The surface that this nanobody covers on SdhE, an FAD assembly factor from Paracoccaceae, is almost entirely helical. It mixes basic and acidic side chains with a tryptophan, leucines and a proline. The structures and binding effects described here are presumably sensible estimates from a predictive model, but none has been measured.

The target sequence is: MDSVFATGVAAAAPEASDRLKRLRLRCWRRGTREMDLILGPYADGPLGELDPDALDEFERLIEAEDQDLYRWVSAQAAPPPDLAPAVLRIRAHLGVG

The starting nanobody is: QVQLVESGGGLVRTGGSLRLSCAASGSGSRFSVAKWYRQAPGLQREWIATILDDKFADYASSVEGRFTGSRENEETVYLYLNNLEPEDTAVYYCEVYVSATGRSYWGQGTQVTVSS

The two are predicted to dock like this:
Amino acid sequence: MDSVFATGVAAAAPEASDRLKRLRLRCWRRGTREMDLILGPYADGPLGELDPDALDEFERLIEAEDQDLYRWVSAQAAPPPDLAPAVLRIRAHLGVG
Amino acid sequence: QVQLVESGGGLVRTGGSLRLSCAASGSGSRFSVAKWYRQAPGLQREWIATILDDKFADYASSVEGRFTGSRENEETVYLYLNNLEPEDTAVYYCEVYVSATGRSYWGQGTQVTVSS
Repeated sequence: MDSVFATGVAAAAPEASDRLKRLRLRCWRRGTREMDLILGPYADGPLGELDPDALDEFERLIEAEDQDLYRWVSAQAAPPPDLAPAVLRIRAHLGVG
Repeated sequence: QVQLVESGGGLVRTGGSLRLSCAASGSGSRFSVAKWYRQAPGLQREWIATILDDKFADYASSVEGRFTGSRENEETVYLYLNNLEPEDTAVYYCEVYVSATGRSYWGQGTQVTVSS
């Protein structure tokens, strides 16, 4: 009923919160320490602040193989154009140009 | 300094159960994720679970359905080991990521021994 968060800030629906946690789990469970530490911290913070379109884009991005993801987020290869905005946000979080 | 302690191991018979605990302490010790590994003598360390909370966890196929993770709070998770078999005998390790330090921490491990 009463929520200090209702004015000016929408409370997340249960399904939206569950979606973020599923994505966080996928990011922390990549299978290598390096990829876990690239995607995991990003999913714990910045991911939850993305608008729906950016979140959809991120979800598509992490379907890619870890070798491709690594090369893109480390700036060793150009990402596909449709995933470039998601990659650039992760690079910014990591401090990679 | 952040410290991580696993506990709850012991000797149980086949079919038995144990609850392992993974607890962080120290300034800024809250963690976002806990991973469980185990290492049997002479074998490589094996990933067995990644736990965010009671509802969002993933398990290795070797333990799925038998092991269940839960989170008590931001500094403590549990791993419930059910229907234990001799092949589950190992030292169990917890690894957590602490955002305040940007680092992962391991505990010393807790021994689980399952007798026939």

Residues are numbered sequentially along each chain, without an antibody numbering scheme. At the outset, the binder's CDR2 lies over target residues D18 to L25 and reaches R29, as does framework residue W47. Binder V33, K35 and Y97 gather around target W28, while K35 and E95 form salt bridges with target D36 and R33, respectively. Each round makes replacements in the incumbent, the best design so far, and is judged against it.

Round 1 makes T50→R and L52→P in CDR2, and the predicted effect is strongly negative. T50 rests on target L25, and L52 on target K21, R24 and L25, but the variant cannot be placed with confidence. Arginine adds positive charge to a basic region and proline restricts the backbone, so either could be responsible.

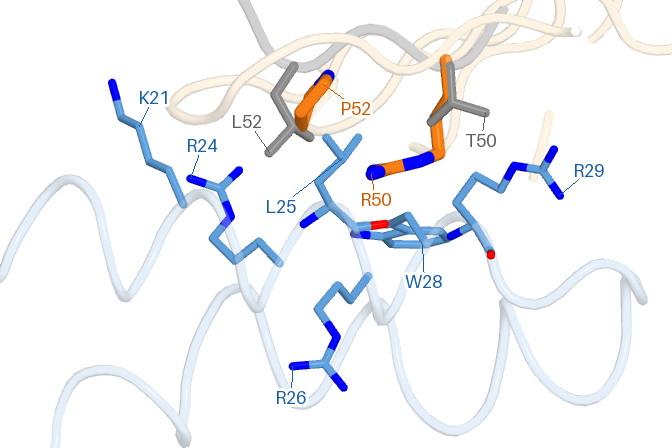
T50→R and L52→P near target K21, R24 and L25, overlaid on the earlier pose, with old side chains gray, new ones orange and target residues blue. In every panel, a dashed line is a polar contact in that particular model; some don't hold up in repeat predictions, and the text doesn't count them.

In round 2, F56→L and Y97→V have a large negative predicted effect. The ring of F56 lies against target D18, K21 and R22, and that of Y97, in CDR3, against target W28, L37 and P41. Smaller aliphatic groups presumably cover less of these surfaces, and no reliable pose emerges.

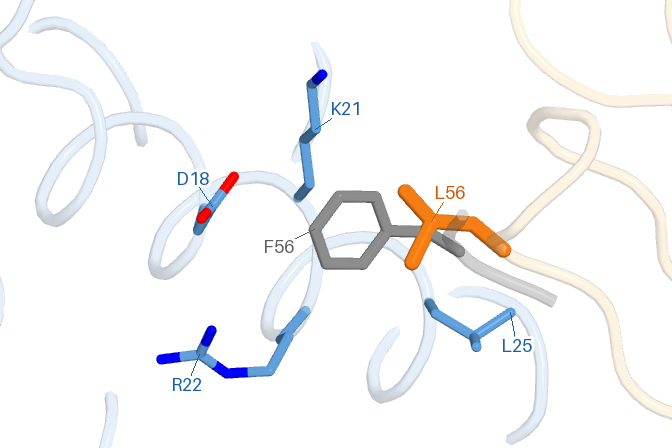
F56→L beside target D18, K21 and R22.

Round 3 combines S32→N, T50→P and F56→A, with a sharply negative predicted effect. The binder's position becomes uncertain, perhaps because alanine lacks the ring of F56 or proline distorts CDR2. Asparagine may also fail to reproduce the hydrogen bond from S32, in CDR1, to target D44.

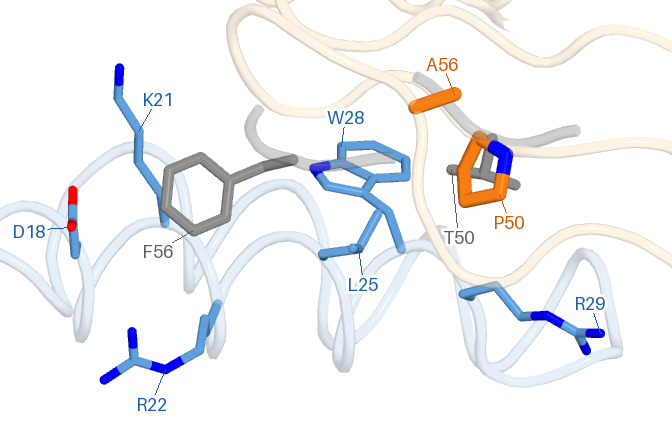
F56→A and T50→P near target K21, R22 and L25, overlaid on the earlier pose.

For T50→N and L52→V in round 4, the predicted effect is positive. Position 50 trades its contact with target L25 for a hydrogen bond to the backbone of target W28. The shorter V52 keeps target K21 and L25 but leaves R24, and binder Y97 loses target L37. The new bond is a plausible source of the gain, although neither replacement is tested alone. Both pass into the new incumbent.

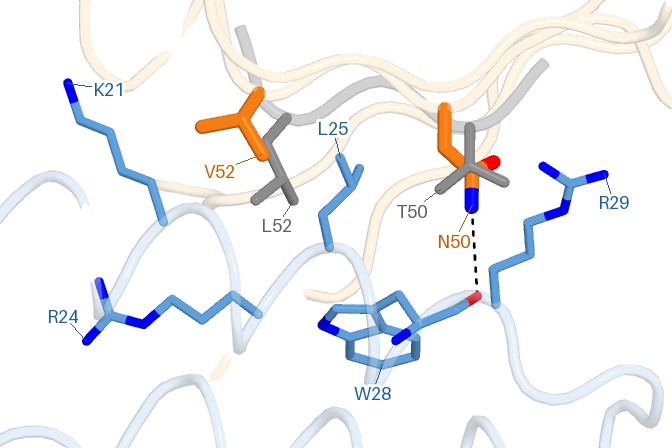
L52→V and T50→N beside target K21, L25 and W28.

Round 5 introduces S32→N, Y59→W and Y97→I, and the predicted effect is heavily negative, with no dependable pose. Y59, in CDR2, only grazes target R29. Suspicion therefore falls more on disturbing the bond from S32 to target D44, or on removing the ring that covers target W28 and P41.

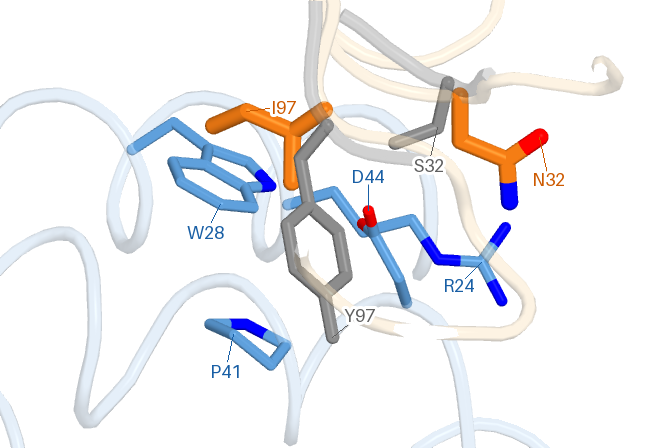
Y97→I and S32→N near target W28, P41 and D44, overlaid on the earlier pose.

Three CDR3 replacements, Y97→L, S99→D and S104→A, give a large negative predicted effect in round 6. The model cannot settle on a complex. Leucine lacks the flat face of tyrosine, and an aspartate at 99 could repel nearby target D44. S104 has only marginal contact with target R33 and L37 to lose.

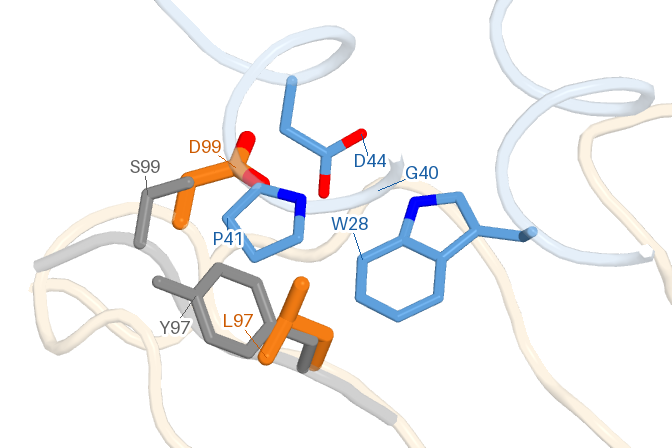
Y97→L and S99→D near target W28, P41 and D44, overlaid on the earlier pose.

With D58→N, Y97→F and S104→K in round 7, the predicted effect is again strongly negative, and the pose is unresolved. Asparagine removes the charge that pairs binder D58 with target R29, while lysine brings a like charge toward target R33. Phenylalanine keeps the ring at 97, but these companions obscure whether the tyrosine hydroxyl matters.

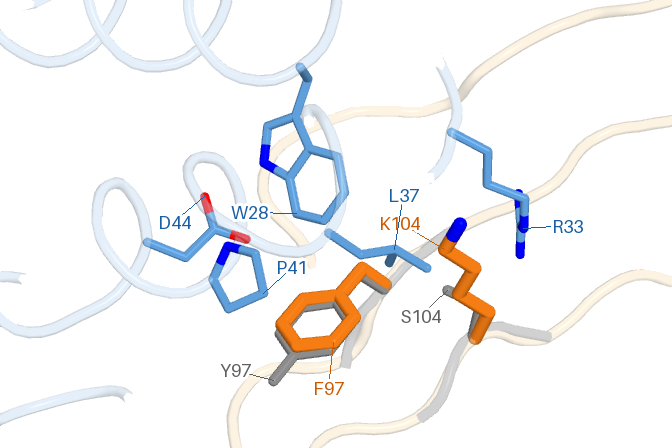
Y97→F and S104→K near target W28, R33 and L37, overlaid on the earlier pose.

Round 8 makes V33→I, A57→P and V98→L, whose predicted effect is severely negative. V33 sits against target W28, whereas A57 only brushes target L25 and V98 has no stable contact. Crowding at the tryptophan or a strained CDR2 could account for the lack of a credible pose, but the contacts do not settle it.

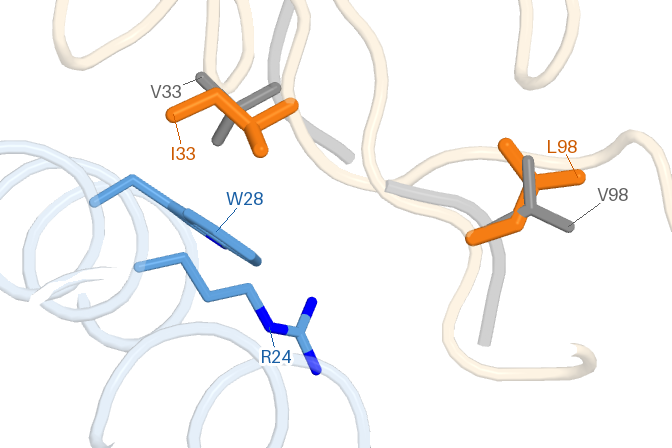
V33→I and V98→L with target R24 and W28, overlaid on the earlier pose.

In round 9, F56→G, D58→E and S104→E carry a large negative predicted effect, and the placement is unreliable. Glutamate might be expected to suit target R29 and R33. However, glycine leaves no side chain to cover target D18, K21 and R22, and the longer E58 may misalign the salt bridge to R29.

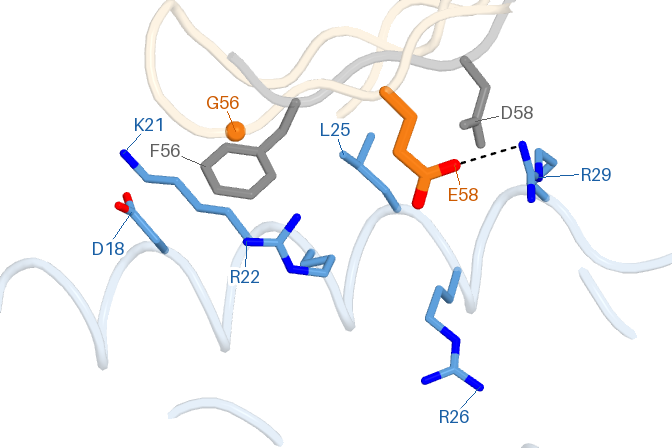
D58→E and F56→G near target K21, R22 and R29.

Round 10 brings V52→F and F56→W, and the predicted effect is strongly negative. Here the complex remains interpretable: W56 meets the same target residues as F56, while F52 shifts from target K21 and L25 to R24, L25 and W28. Binder D58 loses its contact with target L25. The added bulk may push CDR2 out of its close fit against the helix.

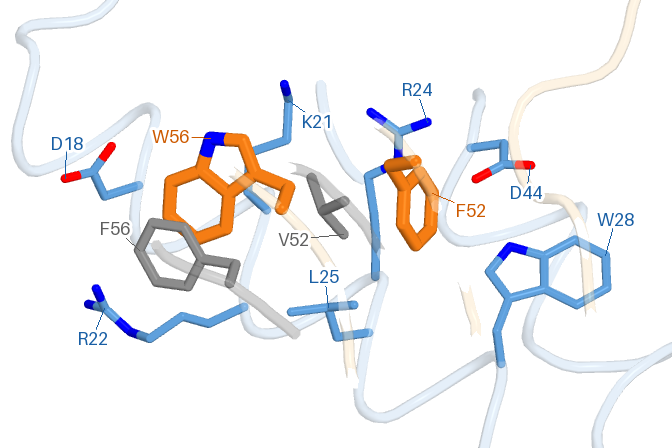
F56→W and V52→F beside target K21, R24, L25 and W28.

A large negative predicted effect follows S32→V, V33→F and Y97→R in round 11, with no trustworthy pose. Valine cannot hydrogen-bond to target D44 as serine does. The other replacements remodel the binder's grip on target W28, probably crowding it at 33 and exchanging a ring for a flexible, charged chain at 97.

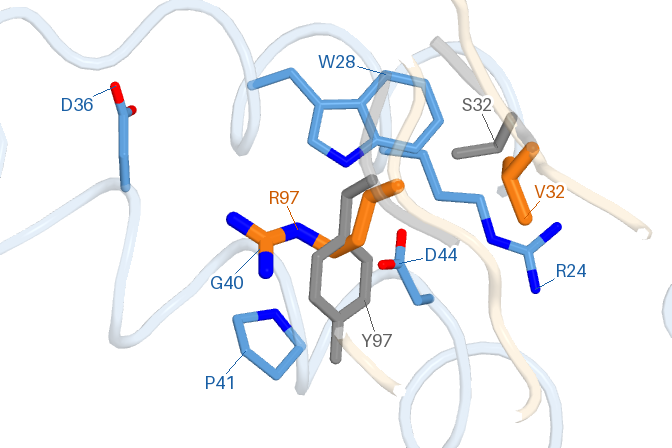
Y97→R and S32→V near target W28, P41 and D44.

Round 12 tests S32→I, V52→A and S99→G, and the predicted effect is deeply negative. Isoleucine removes the hydroxyl that bonds to target D44, and alanine probably leaves a gap over target K21 and L25. Glycine may loosen CDR3 as well. The resulting complex is too uncertain to separate these possibilities.

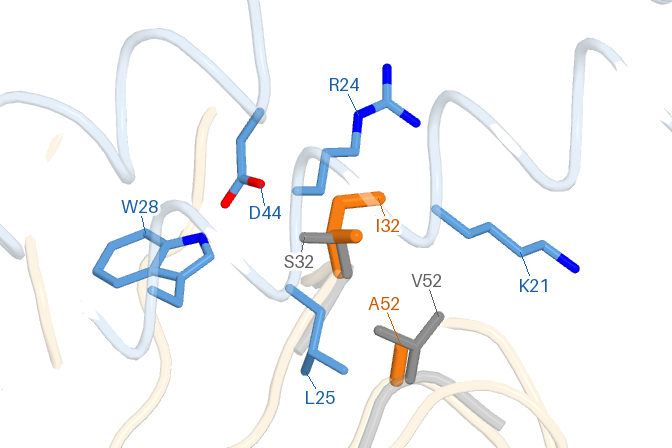
S32→I and V52→A near target K21, L25 and D44.

For D53→Q and F56→E in round 13, the predicted effect is negative by a wide margin. Glutamine gives up the salt bridge from binder D53 to target K21. Glutamate could in principle pair with target K21 or R22, but it sacrifices the ring and lies near acidic target D18. No convincing pose is found.

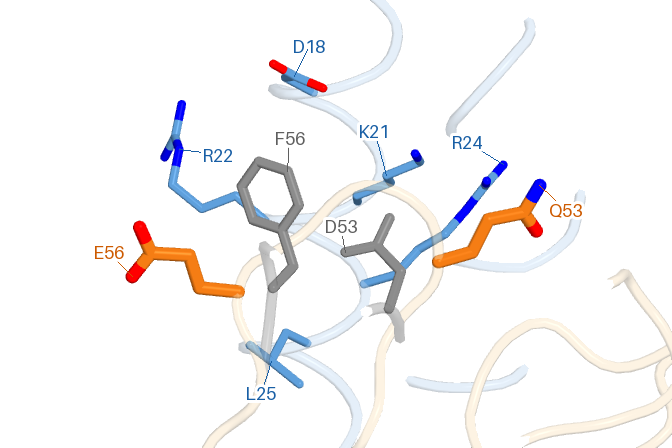
F56→E and D53→Q near target D18, K21 and R22, overlaid on the earlier pose.

Round 14 makes R30→S, K55→R and S104→I, with a positive predicted effect. Where serine scarcely reaches the target, I104 rests against target L37, a natural hydrophobic partner. R55 preserves the salt bridge to target D18, though it approaches the like charge of target K21. Position 30, in CDR1, has no stable contact in either form, and binder D58 leaves target L25. The added hydrophobic contact may explain the gain, but it is not isolated. All three replacements enter the incumbent.

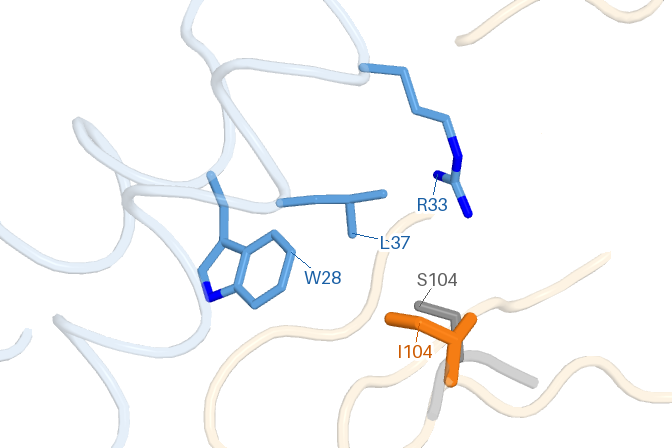
S104→I beside target W28, R33 and L37.

In round 15, N50→P, S99→A and I104→L have a strongly negative predicted effect and leave the pose in doubt. Proline cannot offer the hydrogen bond from N50 to the backbone of target W28, making it the likeliest cause. S99 merely skims target D44 and G45, and leucine keeps a hydrophobic group at 104.

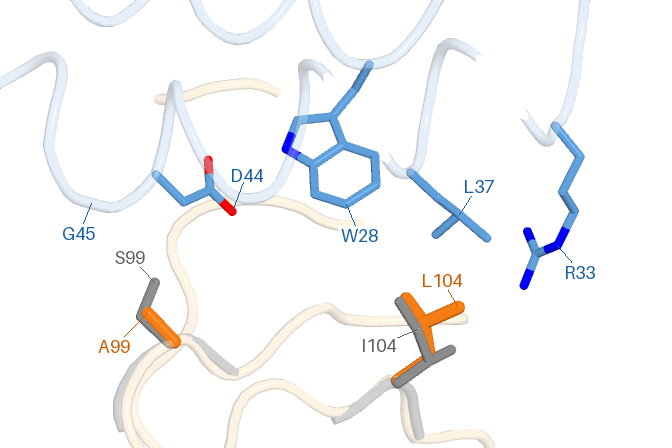
I104→L and S99→A near target L37, D44 and G45, overlaid on the earlier pose.

The predicted effect of S32→G and I104→F in round 16 is negative. F104 reaches target W28 as well as L37, but G32 forfeits the hydrogen bond to target D44 and only grazes that residue and R24. Binder V33 also loses a contact that the incumbent makes with target R24. These losses may outweigh anything the larger ring adds.

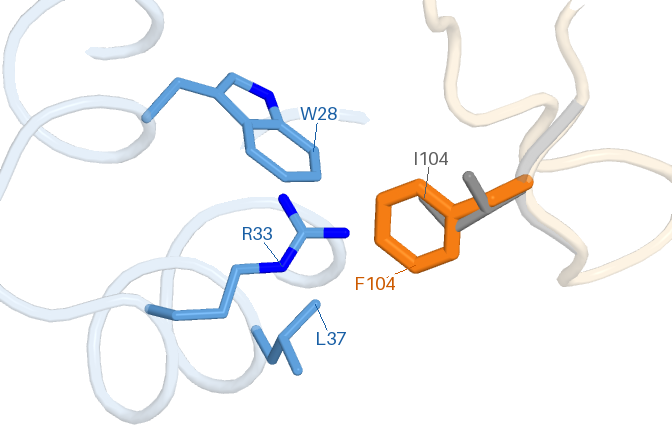
I104→F beside target W28 and L37, with the old binder overlaid on the new pose.

Round 17 pairs S32→D with Y97→H, and the predicted effect is negative. H97 retains the incumbent tyrosine's contacts with target W28, P41 and D44, and adds a hydrogen bond to D44. D32 lies against target R24 but exchanges serine's bond to D44 for a close like charge, while binder V33 again loses R24. Repulsion between the aspartates is a reasonable explanation.

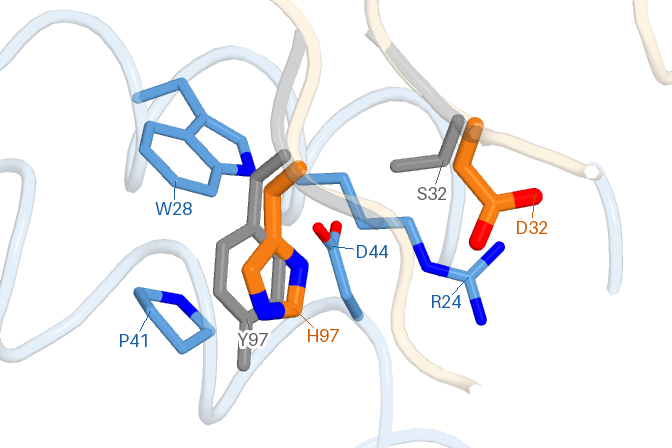
Y97→H and S32→D beside target R24, W28, P41 and D44.

With S32→Y and Y97→N in round 18, the predicted effect is large and negative, and the binder has no well-defined position. Tyrosine is probably too long to bond to target D44 from where serine does, and asparagine offers little surface to target W28 and P41.

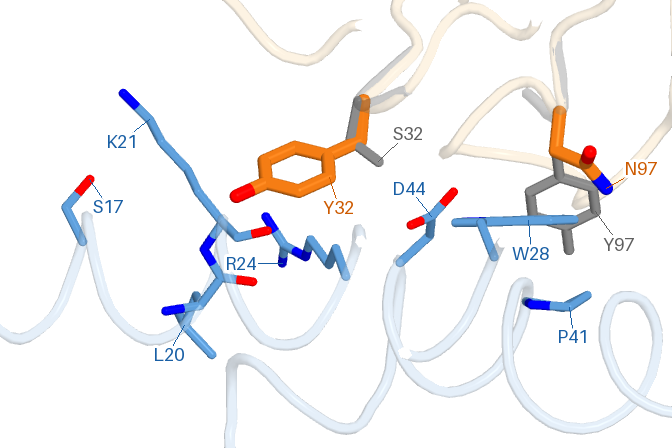
S32→Y and Y97→N near target R24, W28 and D44, overlaid on the earlier pose.

Round 19 makes F56→L and Y97→E, for a strongly negative predicted effect. Leucine again removes the ring from target D18, K21 and R22. Glutamate takes away the ring over target W28 and P41 and may repel target D44. The model offers no secure pose.

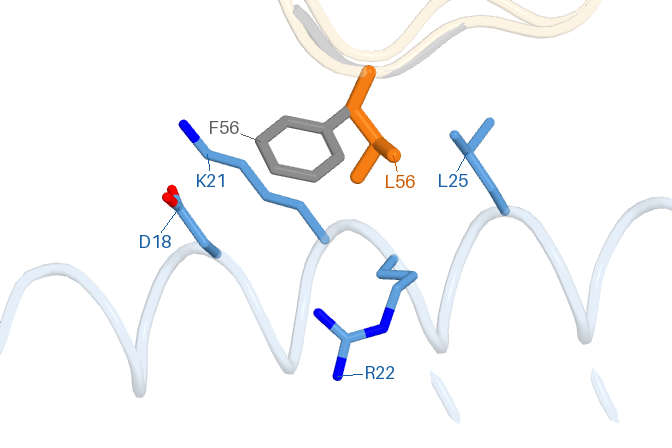
F56→L near target D18, K21 and R22, overlaid on the earlier pose.

The best design overall is the incumbent from round 14, which carries R30→S, T50→N, L52→V, K55→R and S104→I. It has a confidently modelled interface, and its predicted improvement over the start is large.

Its sequence is: QVQLVESGGGLVRTGGSLRLSCAASGSGSSFSVAKWYRQAPGLQREWIANIVDDRFADYASSVEGRFTGSRENEETVYLYLNNLEPEDTAVYYCEVYVSATGRIYWGQGTQVTVSS

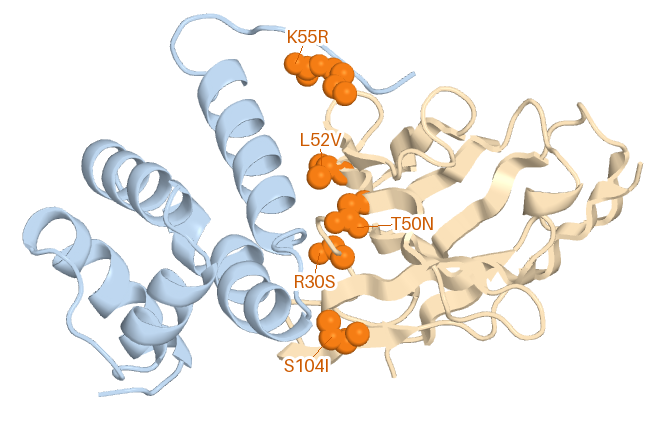
The final complex, with the target pale blue, the binder pale orange and the side chains that differ from the start as orange spheres.

The predictions favor a binder that surrounds target W28, with a compact valine at 33, tyrosine at 97, and hydrogen bonds from K35 and N50 to the tryptophan's backbone. Along the neighboring helical surface, they favor phenylalanine at 56 over target D18, K21 and R22, and a modest aliphatic residue at 52 over K21 and L25. Elsewhere, the preferred design has a small hydrogen-bond donor, serine, at 32 for target D44, and isoleucine at 104 for target L37.

Matched charges complete the modelled interface: binder K35 with target D36, D53 with K21, R55 with D18, and E95 with R33. Binder W47 covers target R29. K35, W47 and E95 are never varied, so their importance is inferred from contacts alone. Because every round combines replacements, the cautions also remain inferences. The predictions weigh against prolines in CDR2, enlarging 52 and 56 together, placing acidic groups beside target D44, and giving up the serine at 32 or the rings at 56 and 97.